The target was the hydroxyphenylacetyl-CoA thioesterase PaaI from Pseudomonadota, possibly a single domain of it. The binding site covered a helix, the neighbouring strands and nearby loops.

Target sequence: MAASTNSDSAAMSPPTPQQVAQAMHARDHAARALDIKIVAIDLGSATVSMLVRQDMVNGHNMCHGGYMALLCDTAFAYACNSYNLNAVASGFSIEILAPAKLGDTLVAVAVEQVQRGRQGVYDIKLTNQSNEIIALFRGKSARIAGEVITTVNPAGATP

Starting minibinder, 92 residues: MERVRVKKLEVEIFEVDGELKMLATATLIYEEDGEEKERKIFSGARRVETDDPEEIERLKREEREKSKRKLKRAEGSKSIEDFLRVMAALLN

Backbone model:
Amino acid sequence: MAASTNSDSAAMSPPTPQQVAQAMHARDHAARALDIKIVAIDLGSATVSMLVRQDMVNGHNMCHGGYMALLCDTAFAYACNSYNLNAVASGFSIEILAPAKLGDTLVAVAVEQVQRGRQGVYDIKLTNQSNEIIALFRGKSARIAGEVITTVNPAGATP
Amino acid sequence: MERVRVKKLEVEIFEVDGELKMLATATLIYEEDGEEKERKIFSGARRVETDDPEEIERLKREEREKSKRKLKRAEGSKSIEDFLRVMAALLN
Repeated sequence: MAASTNSDSAAMSPPTPQQVAQAMHARDHAARALDIKIVAIDLGSATVSMLVRQDMVNGHNMCHGGYMALLCDTAFAYACNSYNLNAVASGFSIEILAPAKLGDTLVAVAVEQVQRGRQGVYDIKLTNQSNEIIALFRGKSARIAGEVITTVNPAGATP
Repeated sequence: MERVRVKKLEVEIFEVDGELKMLATATLIYEEDGEEKERKIFSGARRVETDDPEEIERLKREEREKSKRKLKRAEGSKSIEDFLRVMAALLN
């Protein structure tokens, strides 16, 4: 086991991608309302999950596509903001290829395809607990001013 | 060995927007295409509502033990994808 006296108490360094995603999630009331969980974050990638609850399904116990889109959009948001540079969605598309059902655990994996200037393109694959592909999602991001976790000197009130 | 294993588990405290957060992350070791790779994943996270060092240490121990139990249930998965799928289920 790693000693707790090293990184646990002295971490005053720039935020890690994991810390950035947790900060976003803490502020993300929609994702929290759906009980979306963060599984893994790296620079340019994110894995999130959601349990399909009864309040997400239609009369045939099929998950509404809007919930699947929100889960994919969450993975997309965490991936494109993982560098701690604010980014927003400028557009996305989703192709739903199979039903998601009550009780399914859905996993969305976002991976950066390209970052060109301020624009990025991310592919998100949505699968169920059996690793069946449920949906494919592509998001286009646009970087904007600022950081997710502010790292600039707090006393930056200079004349 | 080709199965996914846990290299280390870290629990850290950081501050964002004036709130303290506790984050548990595990570093996994696995083999892919004949190469050994590492991947960092979440095994737990919680808000910290105290500034008492002794209480913080108690919470870190608690979070570490919860994370160890989840990781142990996922350990031995044949691939990183299988490991993450088990973790996704355990986090829900």

At the start, binder strands 1 and 2 lay against the target helix around Q22, strand 3 formed a backbone hydrogen bond with target V39, and helix 2 reached target K37, V39 and N131. All structures and outcomes were computed rather than measured, with each mutation judged from its predicted interface. The best design at any point served as the parent sequence for the next round.

## Round 1: F14Y

Predicted binding after F14Y deteriorated. On binder strand 1, F14 had rested against target Q19 and Q22, whereas tyrosine kept only Q22. Binder N92 also lost its hydrogen bond to the backbone of target L51. The added hydroxyl may have made the ring harder to seat against the helix.

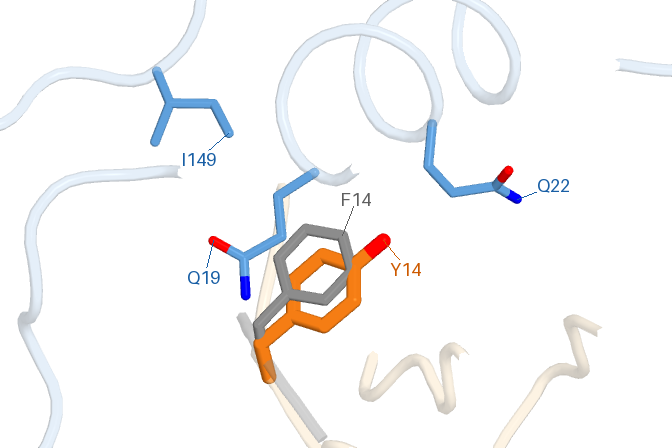
F14Y beside target Q19 and Q22, with the old side chain gray, the new one orange and target residues blue. Only one of the repeated predictions is pictured each time, with dashes for its possible hydrogen bonds; a bond that most other predictions lack is treated as absent in the text.

## Round 2: A45L

With A45L, binding was expected to fall far below that of the parent sequence. A45, on binder strand 3, had only grazed target Q22, and leucine made fuller contact with it. That contact did not explain the loss, though the bulkier side chain may have crowded the space beside the helix.

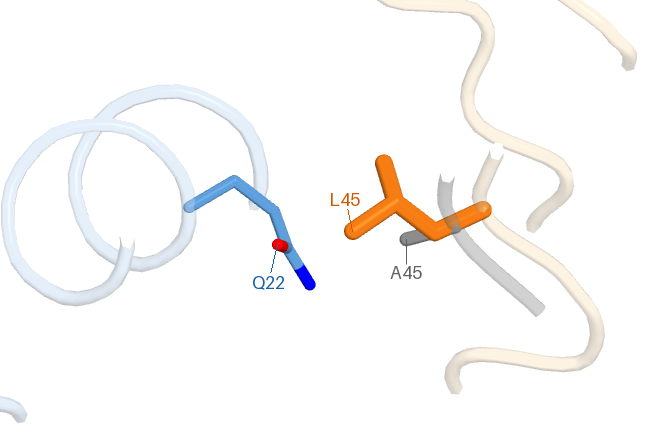
A45L beside target Q22.

## Round 3: V11I

Where V11I was made, modelled affinity climbed. Neither valine nor isoleucine at this strand 1 position held a steady contact with the target, but binder K21 gained a hydrogen bond to target Q22. The benefit was probably indirect, perhaps through altered packing within the binder. V11I was carried into the parent sequence.

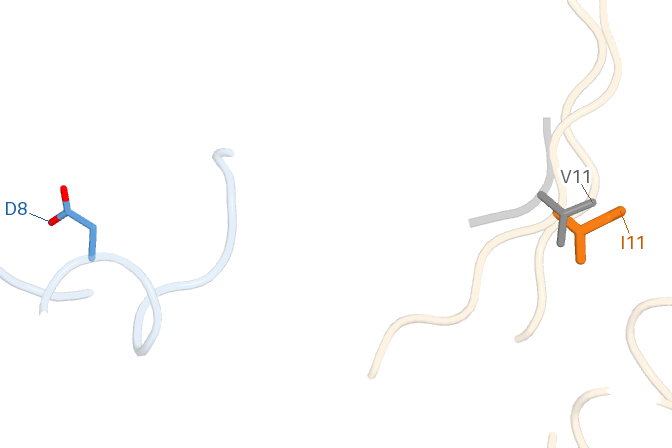
V11I shown with target D8.

## Round 4: R85S

After R85S, computed binding weakened. On binder helix 2, R85 had lain against target Q129 and N131 and hydrogen-bonded to N131. Serine replaced these contacts with a hydrogen bond to the Q129 backbone. It was probably too short to cover this polar loop as arginine had.

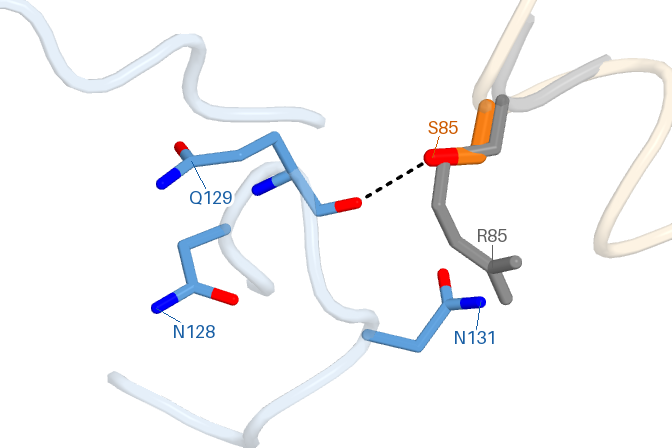
R85S near target N128, Q129 and N131.

## Round 5: F42Y

The F42Y variant was expected to bind less well than the parent sequence. On binder strand 3, F42 had nestled among target Q18, Q22, I38 and V39, with a backbone hydrogen bond to V39. Tyrosine kept all of this, touched target I41 and hydrogen-bonded to the Q18 backbone. Binder L23 also met Q18, while binder K21 lost its bond to Q22. Fitting a hydroxyl into this partly nonpolar site may have cost more than the new contacts returned.

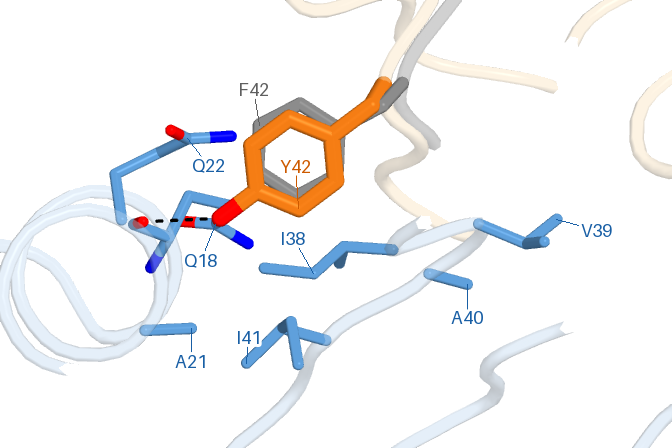
F42Y among target Q18, Q22, I38, V39 and I41.

## Round 6: L84H

With L84H in place, predicted affinity dropped sharply. L84, on binder helix 2, had only brushed target V39 in the parent sequence, while histidine pressed against V39 and T47. Again binder L23 gained target Q18 and binder K21 lost its bond to Q22. A polar, rigid ring was probably a poor substitute for leucine next to the target's valine.

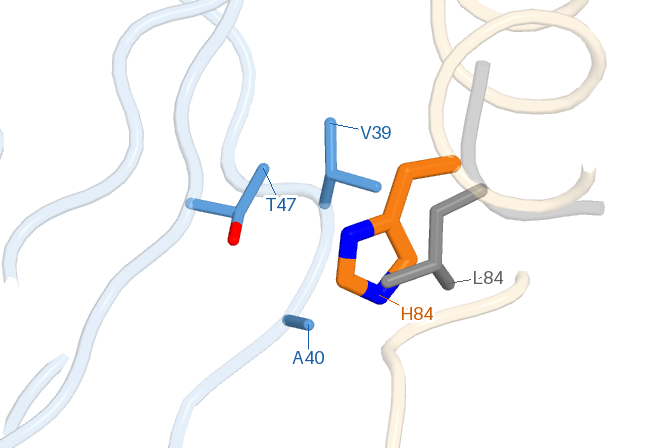
L84H beside target V39, A40 and T47.

## Round 7: F14K

Modelled binding after F14K deteriorated greatly. Phenylalanine had covered target Q19 and Q22, but lysine scarcely reached Q19. Binder E12 and K21 lost their hydrogen bonds to those glutamines, and binder D17 lost its salt bridge to target R27. New contacts from binder L84 and A88 to target A40 and V107, respectively, did not compensate. A charge here appeared to loosen the binder's hold along the target helix.

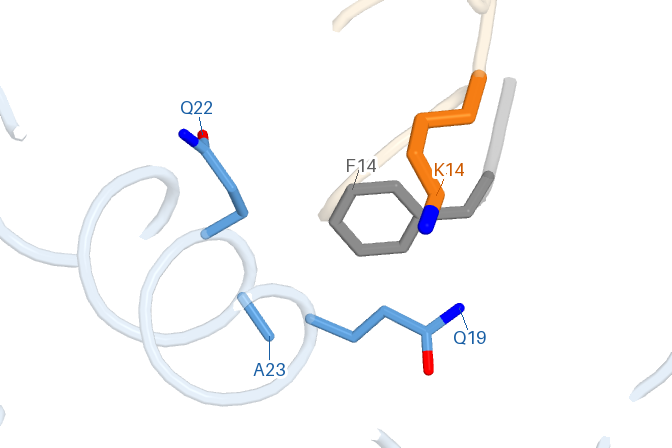
F14K near target Q19, Q22 and A23.

## Round 8: R85N

Once R85N was introduced, binding was expected to decrease relative to the parent sequence. Asparagine still hydrogen-bonded to target N131 but gave up arginine's packing against Q129 and N131. The links from binder K21 to target Q22 and binder R39 to target D42 disappeared, as did a like-charge approach between binder R47 and target R32. Together with R85S, this suggested that side-chain length mattered here as well as hydrogen bonding.

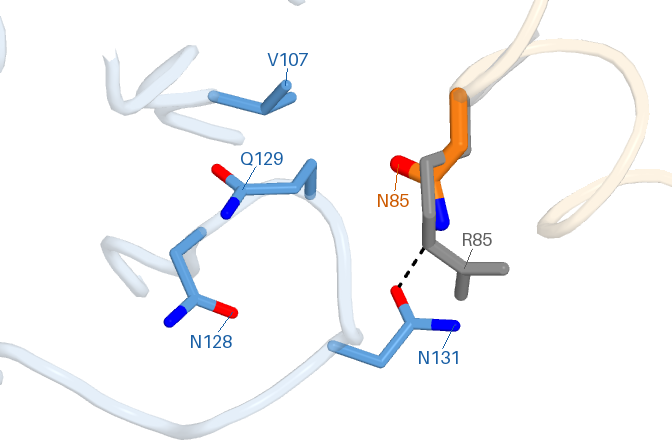
R85N near target V107, N128, Q129 and N131.

## Round 9: L91D

Where L91D was made, computed affinity slipped. At the end of binder helix 2, L91 had leaned on target K37 and V39, whereas aspartate made only a backbone hydrogen bond to K37. Binder L84 gained target A40, and binder R39 lost its salt bridge to D42. The new charge formed no salt bridge with the target lysine, so it probably sacrificed nonpolar packing for little return.

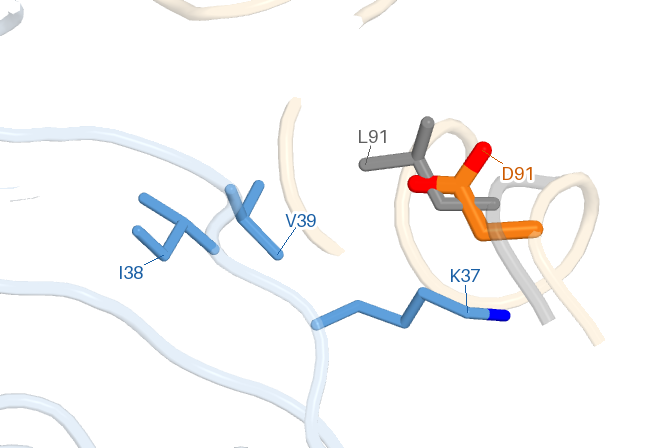
L91D beside target K37, I38 and V39.

## Round 10: F14M

Predicted binding after F14M improved. Methionine kept phenylalanine's contact with target Q19 but not with Q22. Nearby, binder V16 gained target A26 and R27, and binder K21 gained a hydrogen bond to target H25. A flexible, nonpolar side chain may have let the strands settle more closely along the helix. F14M joined V11I in the parent sequence.

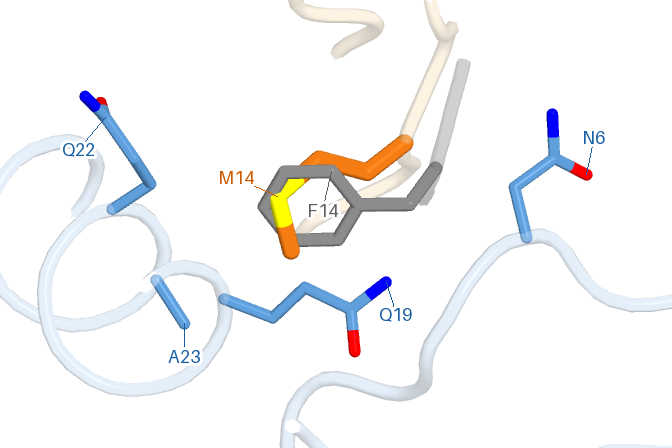
F14M near target N6, Q19, Q22 and A23.

## Round 11: R39K

With R39K, binding was expected to stay about level with the parent sequence. Both arginine and lysine at this position on binder strand 3 formed a salt bridge with target D42, suggesting that either positive group would serve. The parent sequence kept R39.

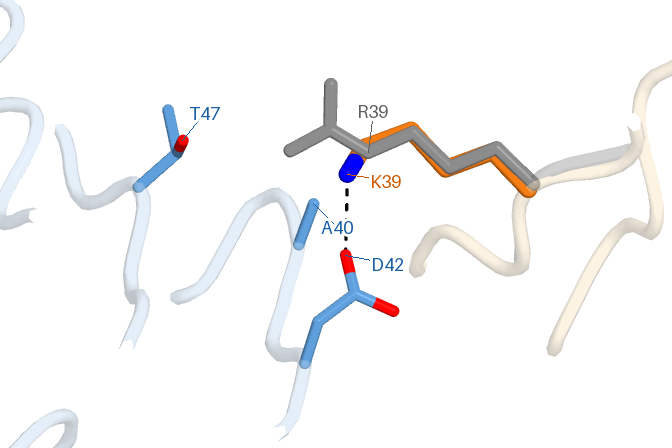
R39K near target A40, D42 and T47.

## Round 12: K21T

Under K21T, modelled affinity was essentially preserved. On binder strand 2, K21 had hydrogen-bonded to target Q22 and H25, while threonine simply rested against Q22. Binder M14 gained Q22, binder F42 traded Q22 for target I41, and binder L91 lost its backbone bond to target K37. The rearranged packing may have offset the missing hydrogen bonds. The mutation was not kept.

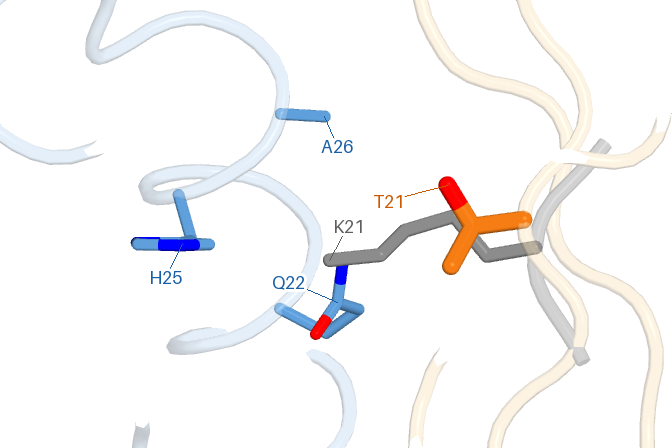
K21T beside target Q22, H25 and A26.

## Round 13: M14Y

After M14Y, computed binding worsened markedly. Tyrosine retained methionine's contact with target Q19 and added a hydrogen bond to Q22, while binder L23 and F42 gained target Q18 and I41, respectively. However, binder V16 lost target A26 and R27, and binder E19 lost its salt bridge to target R32. The rigid, polar-tipped ring seemed to undo the fit that methionine had allowed farther along the helix.

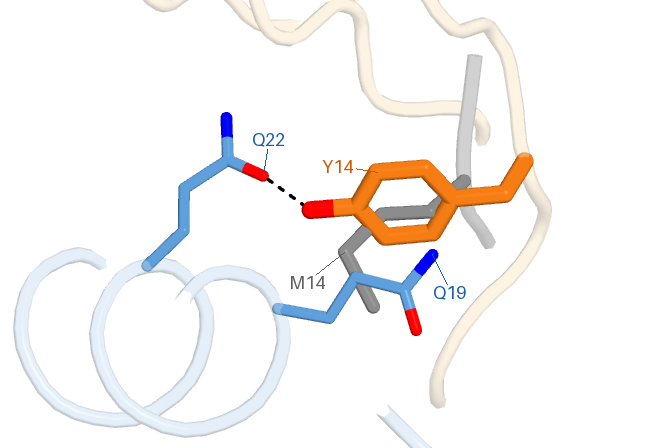
M14Y beside target Q19 and Q22, with the old binder superimposed on the new pose.

## Round 14: D82E

The D82E variant was expected to bind about as well as the parent sequence. Neither acid, on binder helix 2, contacted the target consistently. Elsewhere, binder M14 gained target A23 and binder E12 lost its bond to Q19. Lengthening this side chain without changing its charge appeared to matter little, and D82 stayed.

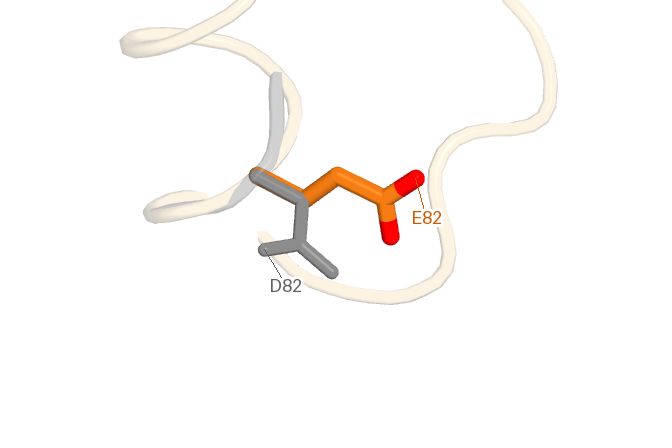
D82E, with no target residue close enough to be drawn.

## Round 15: F42L

Where F42L was made, predicted affinity fell steeply. Leucine preserved the backbone hydrogen bond from binder strand 3 to target V39, but of the ring's packing against target Q18, Q22, I38 and V39, only I38 remained. Binder L91 also lost its backbone bond to target K37. Leucine was apparently too small to span the target's helix and strand.

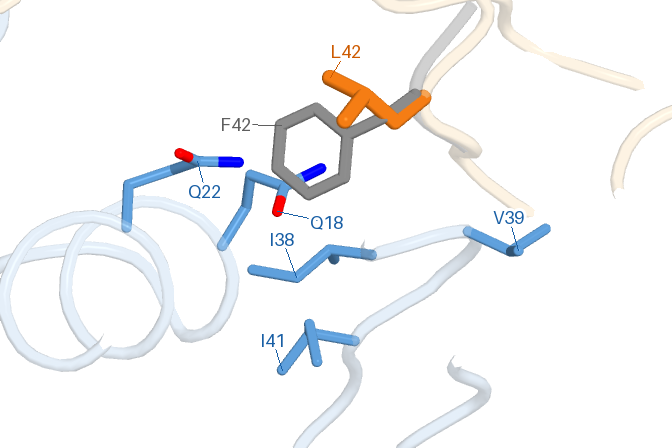
F42L among target Q18, Q22, I38, V39 and I41.

## Round 16: N92W

Modelled binding after N92W declined. The binder's terminal N92 had hydrogen-bonded to target S49 and touched L51. Tryptophan did both and also spread over target D35, K37 and M50. Binder M14 gained target A23, but binder L84 lost V39. The large ring may have made room for itself at the expense of helix 2 packing.

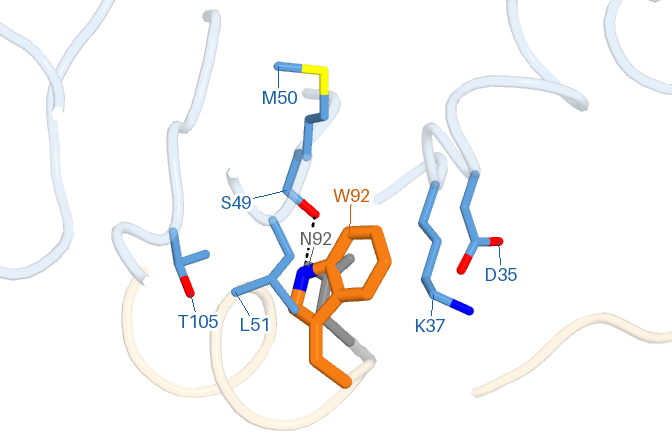
N92W near target D35, K37, S49, M50 and L51.

## The resulting design

The best design carried V11I+F14M. It was predicted to bind far better than the starting minibinder, and its interface was modelled with confidence.

Final sequence: MERVRVKKLEIEIMEVDGELKMLATATLIYEEDGEEKERKIFSGARRVETDDPEEIERLKREEREKSKRKLKRAEGSKSIEDFLRVMAALLN

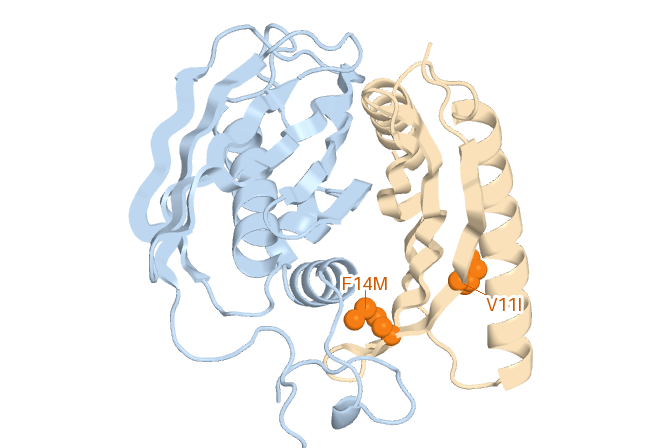
The whole final complex, with the target pale blue, the binder pale orange and the V11I+F14M side chains as orange spheres.

## What the predictions favored

Between the target's helix and strand, the predictions favored phenylalanine at binder position 42, with its backbone bonded to target V39. Along the helix they favored flexible, nonpolar methionine at binder position 14, accompanied by V16 against target A23, A26 and R27. Isoleucine at binder position 11 appeared to help indirectly.

On binder helix 2, leucines at 84 and 91 suited the surface around target V39, and a long arginine at 85 suited the loop around target N131. Asparagine was preferred to tryptophan at the binder's terminus. Salt bridges joined binder D17, E19 and R39 to target R27, R32 and D42, respectively. The binder tolerated lysine at 39, threonine at 21 and glutamate at 82.

The predictions argued against tyrosine or lysine at binder position 14, tyrosine or leucine at 42, leucine at 45, histidine at 84, short polar residues at 85 and aspartate at 91. Several of these added local contacts and still fared worse, so a new contact was best judged together with what changed across the rest of the interface.